Interviewer: The target is a nucleotide-binding universal stress UspA family protein from Deinococcaceae.

Target sequence: MTSNSPVPALPYQRILLATGGAPHSQVAETRAMQLATAQRLPLEVVVSVPLASGMGTLSTGVPGMETLELEAQQALTESRREVLERVMAQARTLGLEVRGHLVEGKGAAEAILQVAEETGADLIVMGRRRLSALGAAFAGSTSDAVNRSSRVDVLIAR

Starting binder: HNMTPAERRAYIVKMVESFEDHLAAIEKKLRKVEASKDKDQKKMSNLKILIEMMKGNIRELLKL

In silico complex, binder last:
Amino acid sequence: MTSNSPVPALPYQRILLATGGAPHSQVAETRAMQLATAQRLPLEVVVSVPLASGMGTLSTGVPGMETLELEAQQALTESRREVLERVMAQARTLGLEVRGHLVEGKGAAEAILQVAEETGADLIVMGRRRLSALGAAFAGSTSDAVNRSSRVDVLIAR
Amino acid sequence: HNMTPAERRAYIVKMVESFEDHLAAIEKKLRKVEASKDKDQKKMSNLKILIEMMKGNIRELLKL
Repeated sequence: MTSNSPVPALPYQRILLATGGAPHSQVAETRAMQLATAQRLPLEVVVSVPLASGMGTLSTGVPGMETLELEAQQALTESRREVLERVMAQARTLGLEVRGHLVEGKGAAEAILQVAEETGADLIVMGRRRLSALGAAFAGSTSDAVNRSSRVDVLIAR
Repeated sequence: HNMTPAERRAYIVKMVESFEDHLAAIEKKLRKVEASKDKDQKKMSNLKILIEMMKGNIRELLKL
């Protein structure tokens, strides 16, 4: 027979999960849902959709480039909306109070920090991306930027 | 404002992240169209062009 631990409950009142749906982000999804469930905390979910317009700068002079950029943007928006819907459904299955935020036209770090401030989230949970094109040792920029600028705790799930 | 080397690397990382995200979404959409009954050939051709452009953009960024 064991007694209750004297360790106090976690100090958080509202968790913000940031995810793009990739494998590194799915670790963060699981961790945020575990924490929210264990402490019966409201969960905020932010999914960012960066603009494709910077891509055209490198491909200036390609015929039909604006149409192709629109198609790329629409594909990413659709994919990211699907991620948000999946995560929201999972959270609701667990009985969590959950709100979703699809933020278009901003960088991922800016979107995450803005939603944290607007919702009053006091813990940000996110993954750490490794970029395949830059080699396995190079860490993703989003988690580093959030960690440097956040006024609240950041949990980088691994 | 002139970017420091660290700021330049951060910019390149951010742009590569964006291109890889868009490339993955476009590849997923192409797989969906290829699996569909109608197999819209014009849409598949456009998506294939877009995939090659995104790969080219990543290659150009890596030269900076």

Designer: No binder here has been made or tested; all structures and outcomes are computed.

Interviewer: Binder Glu17 hydrogen-bonds to target Ser141 and Thr142, and binder Lys28 pairs with target Glu82. Should I expect Glu17→Arg/Lys28→Glu to boost binding?

Designer: No, expect little change, so the starting binder remains the template, the design we build on. Arg17 still bonds to Ser141 but nears the target's like-charged Arg129, while Glu28 loses the salt bridge. Neither original charge seems essential.

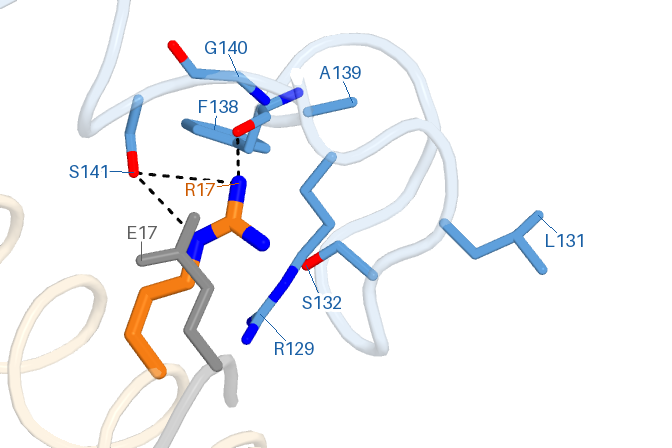
Glu17→Arg near target Arg129 and Ser141, with the old side chain gray, the new orange and target residues blue. Each close-up shows one of several predicted models, with close polar atoms joined by dashes; the text counts only contacts that most of the models share.

Interviewer: Binder Ser18 grazes target Pro50 and Leu51, and binder Lys43 has no stable partner. Does Ser18→Tyr/Lys43→Gln improve predicted affinity?

Designer: Yes, and this becomes the template. Tyr18 packs against target Ala52 and hydrogen-bonds to its backbone, while Gln43 only brushes target Glu71. The ring probably reaches surface that serine cannot, though either mutation could contribute.

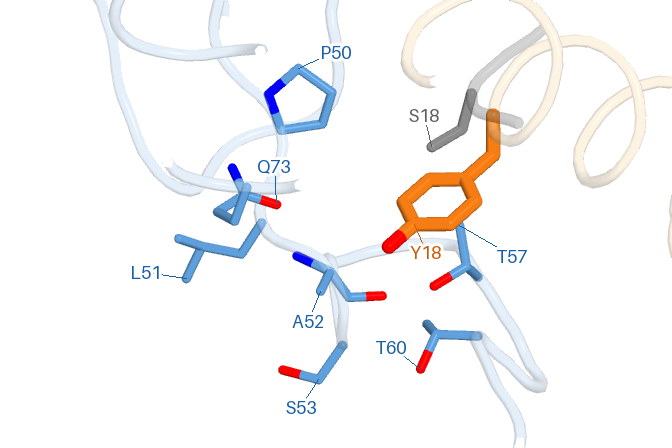
Ser18→Tyr near target Pro50, Leu51 and Ala52.

Interviewer: Binder Phe19 and Leu61 lack steady target contacts here. After Phe19→Tyr/Leu61→Val, does the binder attach better?

Designer: No, it is predicted to attach about as before, so the template stays. Neither replacement finds a lasting partner.

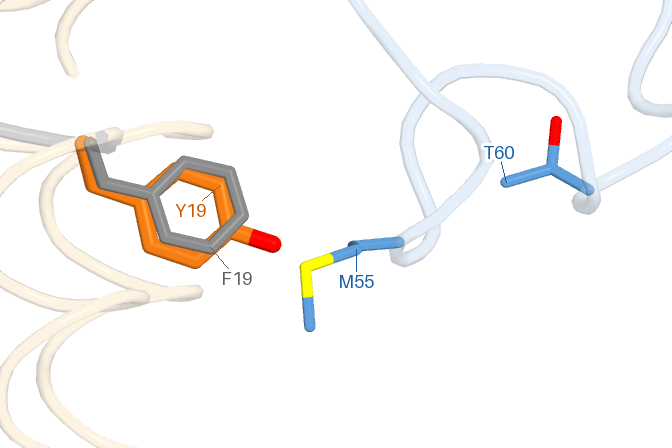
Phe19→Tyr near target Met55 and Thr60.

Interviewer: Binder His22 touches target Ala72 and Leu76 and hydrogen-bonds to Gln73. With Phe19 still unengaged, does Phe19→Tyr/His22→Phe gain or lose affinity?

Designer: It gains greatly in predicted affinity and becomes the template. Phe22 nestles among target Pro50, Leu51, Ala52, Met55, Ala72 and Leu76, a largely nonpolar pocket that probably suits phenylalanine better than polar histidine. Tyr19 now packs against Met55 and bonds to its backbone, so the two may cooperate.

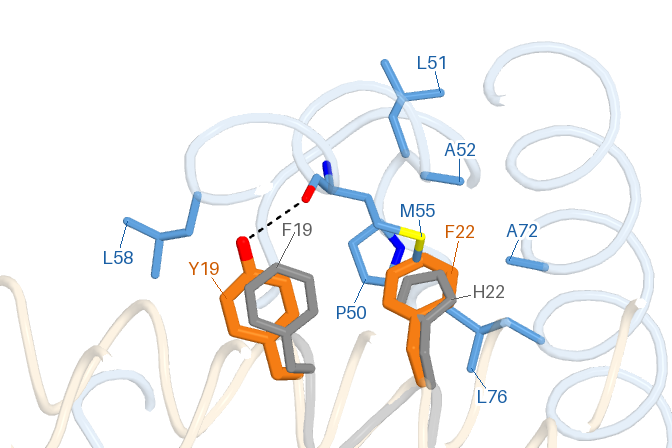
His22→Phe and Phe19→Tyr with target Pro50, Met55, Ala72 and Leu76.

Interviewer: Binder Lys14 skims target Ser141, and binder Leu50 rests against target Leu68, Glu71 and Ala72. Should I prioritize Lys14→Ile/Leu50→Phe?

Designer: No, predicted binding falls sharply. Ile14 remains peripheral. Phe50 reaches target Met55 and Glu69, but binder Gln43 and Leu47 lose their hold on Glu71. The bulky ring may displace the binder's second helix.

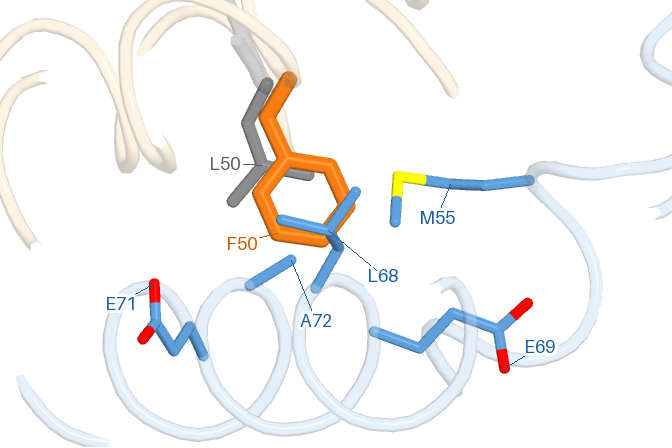
Leu50→Phe near target Met55, Leu68 and Ala72.

Interviewer: Binder Val16 touches target Leu131 and Leu134, and binder Glu17 bonds to target Ser141. Is Val16→Thr/Glu17→Asp neutral?

Designer: Yes, it is predicted to be neutral, and we keep the template. Threonine, shaped like valine, retains both leucine contacts. Asp17 still bonds to Ser141 and adds a salt bridge to target Arg129, without evident benefit.

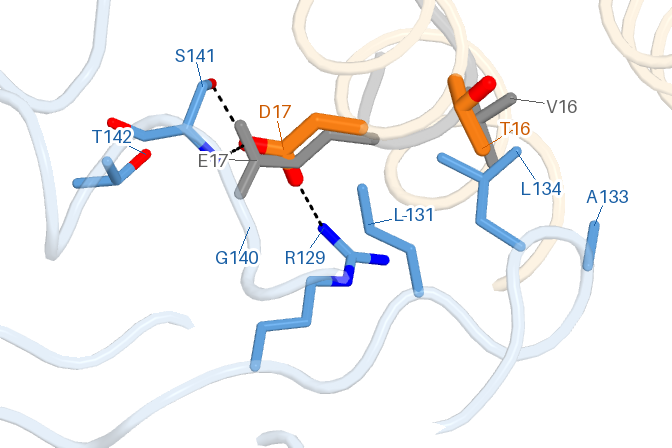
Glu17→Asp and Val16→Thr with target Arg129, Leu131 and Ser141.

Interviewer: Binder Val16 lies against those leucines, and binder Ala25 against target Leu76. Should I expect a boost from Val16→Ile/Ala25→Ser?

Designer: No, expect a steep decline. The binder cannot be placed reliably, so contacts offer no explanation. Extra bulk at 16 or polarity beside Leu76 might be responsible.

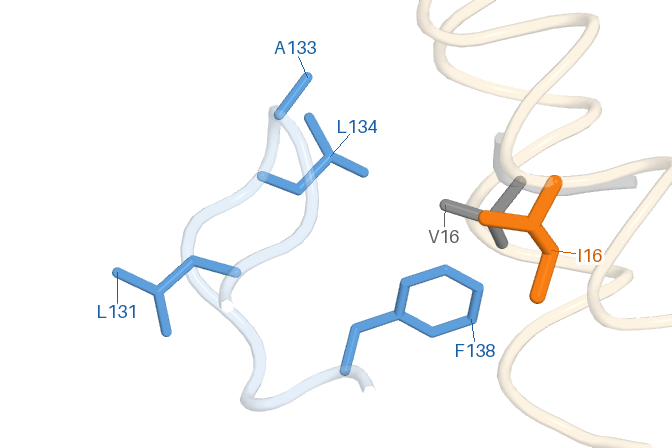
Val16→Ile near target Leu131 and Leu134.

Interviewer: Binder Lys29 touches target Ala75 and pairs with Glu78, while binder Leu50 covers target Leu68 and Ala72. Does Lys29→Gly/Leu50→Ser give better affinity?

Designer: No, predicted affinity is much poorer. Gly29 loses its contacts, and Ser50 hardly reaches target Met55 and Leu68. Both mutations remove packing, and glycine may also loosen the helix.

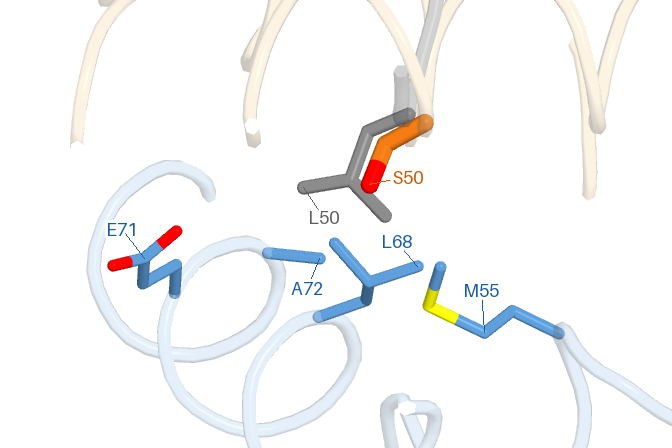
Leu50→Ser near target Met55, Leu68 and Ala72.

Interviewer: Binder Glu20 pairs with target Arg129 and bonds to Ser132 and Ala133; binder Leu62 touches target Ala133 and Leu134. Does the binder attach better after Glu20→Ala/Leu62→Asn?

Designer: No, about as before in the predictions, so the template stands. Ala20 merely grazes Arg129, and Asn62 grazes Leu134. Glu20's polar bonds may do little more than repay the cost of shedding water.

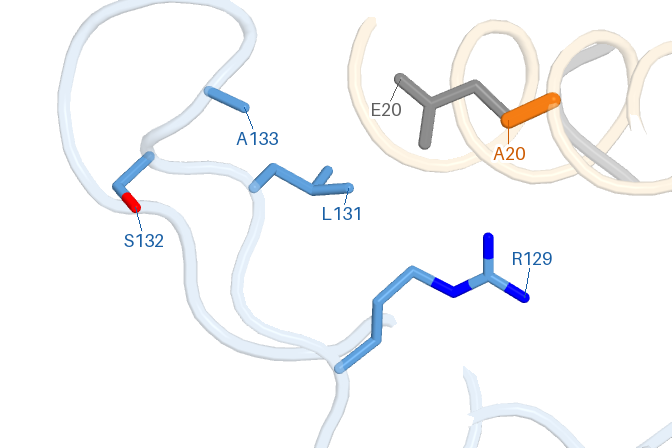
Glu20→Ala near target Arg129, Ser132 and Ala133.

Interviewer: Binder Leu50 sits on target Leu68 and Ala72, and binder Leu61 on target Leu58. Does Leu50→Lys/Leu61→Phe gain or lose affinity?

Designer: It loses heavily in predicted affinity, and no trustworthy binding arrangement emerges. Burying lysine's charge against nonpolar residues could be costly, but I cannot exclude Phe61.

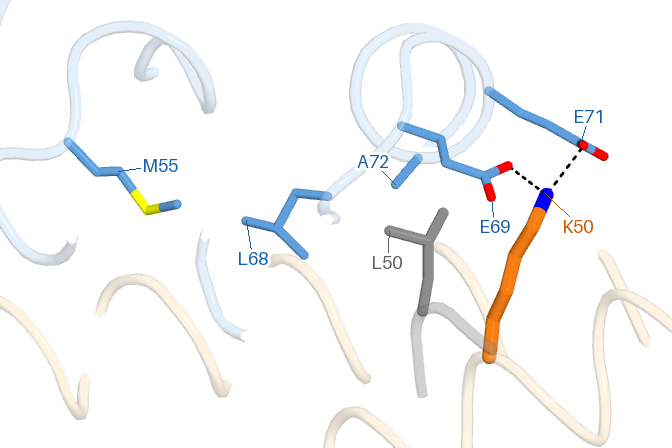
Leu50→Lys near target Leu68, Glu71 and Ala72.

Interviewer: Binder Ile49 contacts target Leu68, and binder Leu61 contacts target Leu58. Should I prioritize Ile49→Val/Leu61→Gln?

Designer: There is no particular reason to; predicted binding is about unchanged, and the template stays. Val49 scarcely reaches Leu68 and Gln61 loses contact, suggesting both original contacts are dispensable.

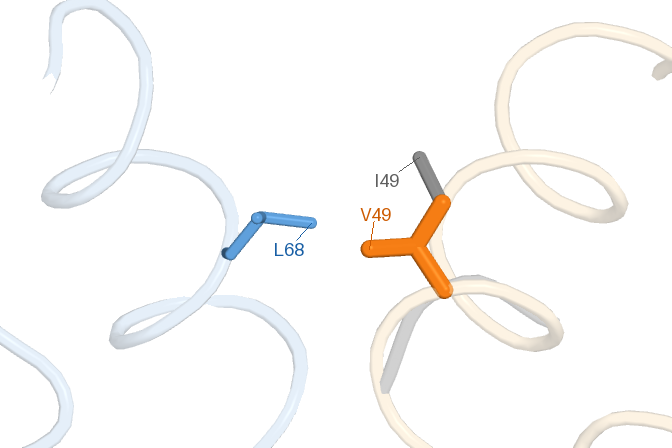
Ile49→Val beside target Leu68.

Interviewer: Binder Tyr18 packs and hydrogen-bonds along the target's Pro50 to Met55 stretch, and binder Phe22 fills the adjoining pocket. Is Tyr18→Leu/Phe22→Thr neutral?

Designer: No, it is predicted to be detrimental. Leu18 touches only target Gly54, and Thr22 only target Leu76. Losing both rings and tyrosine's backbone bonds probably leaves this surface poorly covered.

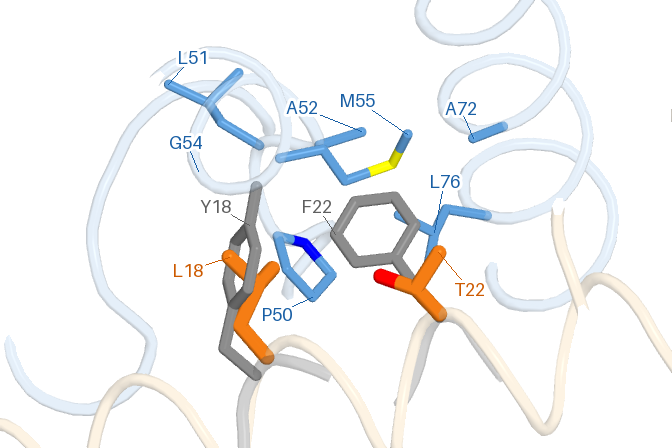
Tyr18→Leu and Phe22→Thr with target Pro50, Gly54, Met55 and Leu76.

Interviewer: Binder Glu20 pairs with target Arg129, and binder Asp21 with both Arg80 and Arg129. Should I expect Glu20→Gln/Asp21→Tyr to boost binding?

Designer: No, expect a large decline. Gln20 hydrogen-bonds to Arg129, but Tyr21 makes only glancing contacts, and the salt bridges from both positions vanish. Since alanine was tolerated at 20, I suspect the loss of Asp21, or of both negative charges together.

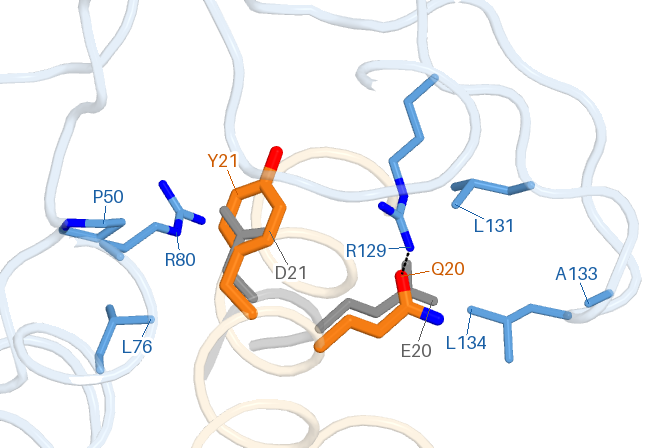
Glu20→Gln and Asp21→Tyr with target Arg80 and Arg129.

Interviewer: Binder Phe22 occupies its pocket, and binder Met54 touches target Met55. Does Phe22→Leu/Met54→Tyr give better affinity?

Designer: No, predicted affinity is poorer. Leu22 keeps target Ala72 and Leu76 but loses the Pro50 to Met55 side, and Tyr54 contacts Ala72 instead of Met55. Being nonpolar may not suffice at 22; the ring's reach seems to matter.

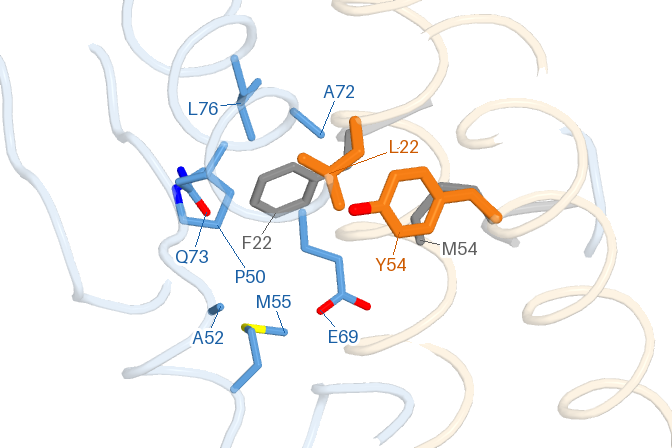
Phe22→Leu and Met54→Tyr with target Met55, Ala72 and Leu76.

Interviewer: Binder Leu47 leans on target Glu71, and binder Ile58 brushes target Ala133. After Leu47→Gly/Ile58→Met, does the binder attach better?

Designer: No, it is predicted to attach far less well, and its position is too uncertain to read contacts. Glycine may destabilize the second helix, or methionine may disturb the binder's own packing.

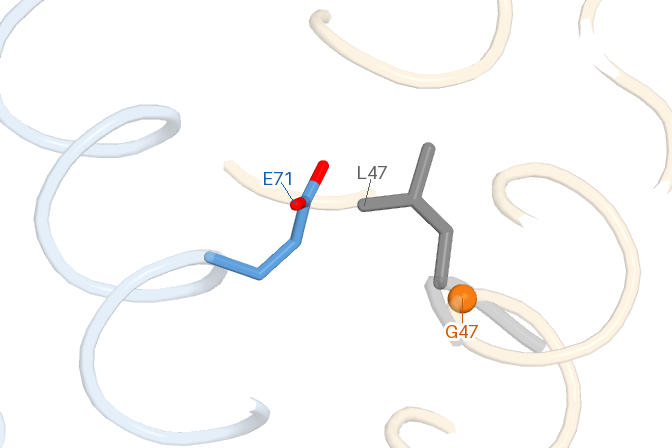
Leu47→Gly near target Glu71, with the variant overlaid on the template's pose.

Interviewer: Binder Glu17 bonds to target Ser141, and binder Ile26 touches target Ala72. Does Glu17→Ala/Ile26→Leu gain or lose affinity?

Designer: Neither; predicted affinity is conserved, and we retain the template. Leu26 keeps Ala72. Ala17 loses Ser141 but touches target Leu131 and bonds to Arg129 through its backbone, which needs no particular side chain.

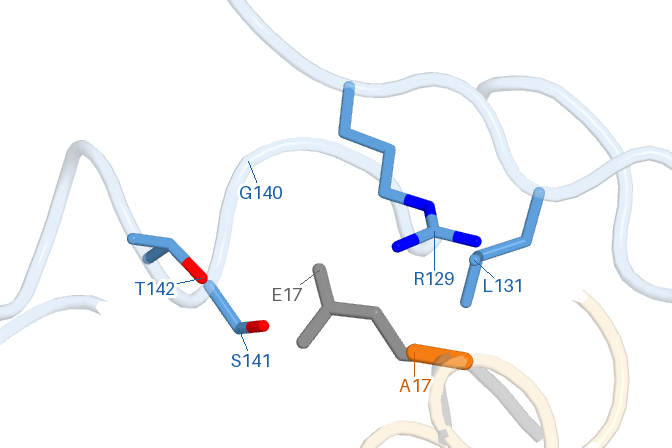
Glu17→Ala near target Arg129, Leu131 and Ser141.

Interviewer: Binder Leu47 meets target Glu71, and binder Ile49 meets target Leu68. Should I prioritize Leu47→Tyr/Ile49→Arg?

Designer: No, predicted binding falls. Arg49 keeps Leu68 and bonds to the backbone of target Pro63, but Tyr47 only skims Glu71 and Ala75, and binder Gln43 loses its Glu71 bond. A poorer fit around Glu71 may outweigh the addition.

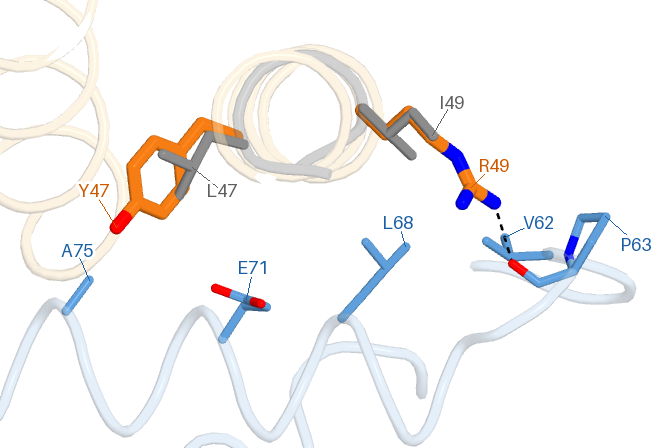
Ile49→Arg and Leu47→Tyr with target Pro63, Leu68 and Glu71.

Interviewer: Binder Tyr19 packs on target Met55 and bonds to its backbone; binder Lys29 touches target Ala75 and pairs with Glu78. Is Tyr19→Leu/Lys29→Val neutral?

Designer: No, it is predicted to be strongly detrimental. Leu19 keeps Met55 and Val29 keeps Ala75, but both polar links disappear, as does binder Lys32's bridge to Glu78. Valine's weak helix preference may add to the cost.

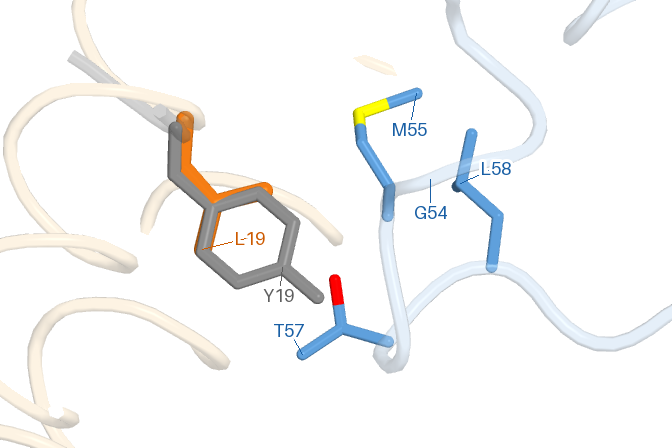
Tyr19→Leu near target Gly54 and Met55.

Interviewer: From those same Tyr19 and Lys29 contacts, should I expect Tyr19→Glu/Lys29→Met to boost binding?

Designer: No, expect a decline. Glu19 has no steady partner. Met29 packs against target Ala75 and Glu78 but cannot form a salt bridge. Every design replacing Lys29 suffers, suggesting its charge matters, though another mutation always accompanies it.

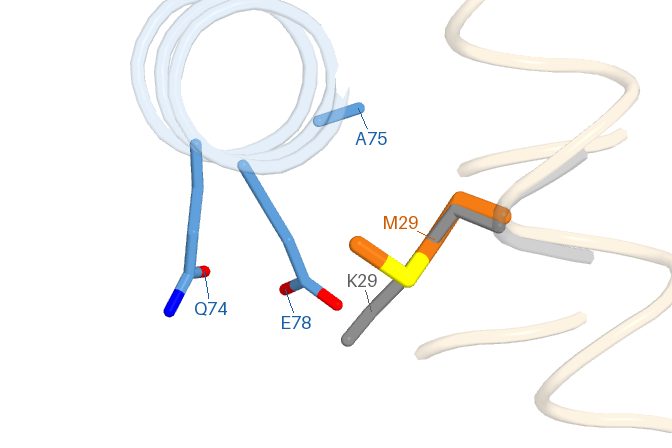
Lys29→Met near target Ala75 and Glu78.

Interviewer: Which design is best overall, and what does this target want?

Designer: The best carries Ser18→Tyr/Phe19→Tyr/His22→Phe/Lys43→Gln. It is predicted to bind far better than the starting binder, with a confidently modelled interface.

Final binder: HNMTPAERRAYIVKMVEYYEDFLAAIEKKLRKVEASKDKDQKQMSNLKILIEMMKGNIRELLKL

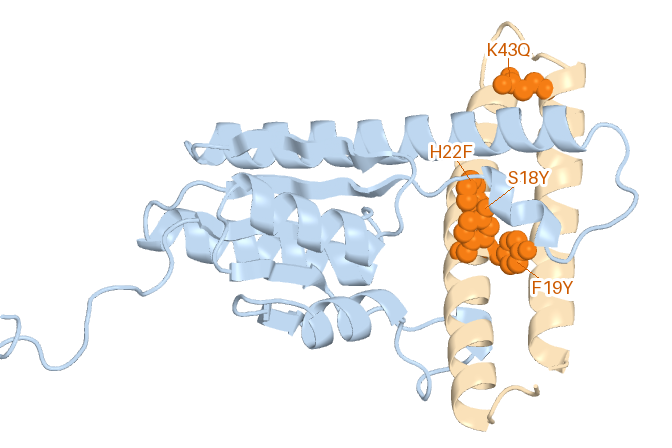
The final complex, with the target pale blue, the binder pale orange and mutated side chains as orange spheres.

Designer: The predictions favor aromatics on the binder's first helix: Phe22 in the pocket between target Pro50, Met55 and Leu76, with Tyr18 and Tyr19 packing nearby and bonding to the target's backbone. They also favor an acid at binder 21 facing target Arg80 and Arg129, and lysine at 29 facing target Glu78. On the second helix, they favor leucines at 47 and 50 against the target's Leu68 to Ala72 stretch.

Binder positions 17, 20, 28, 61 and 62 appear more forgiving. The predictions argue against shrinking the aromatics, removing both acids at 20 and 21, introducing helical glycines, or putting a bulky, small or charged residue at 50. Because the mutations come in pairs, each single-position preference remains an inference.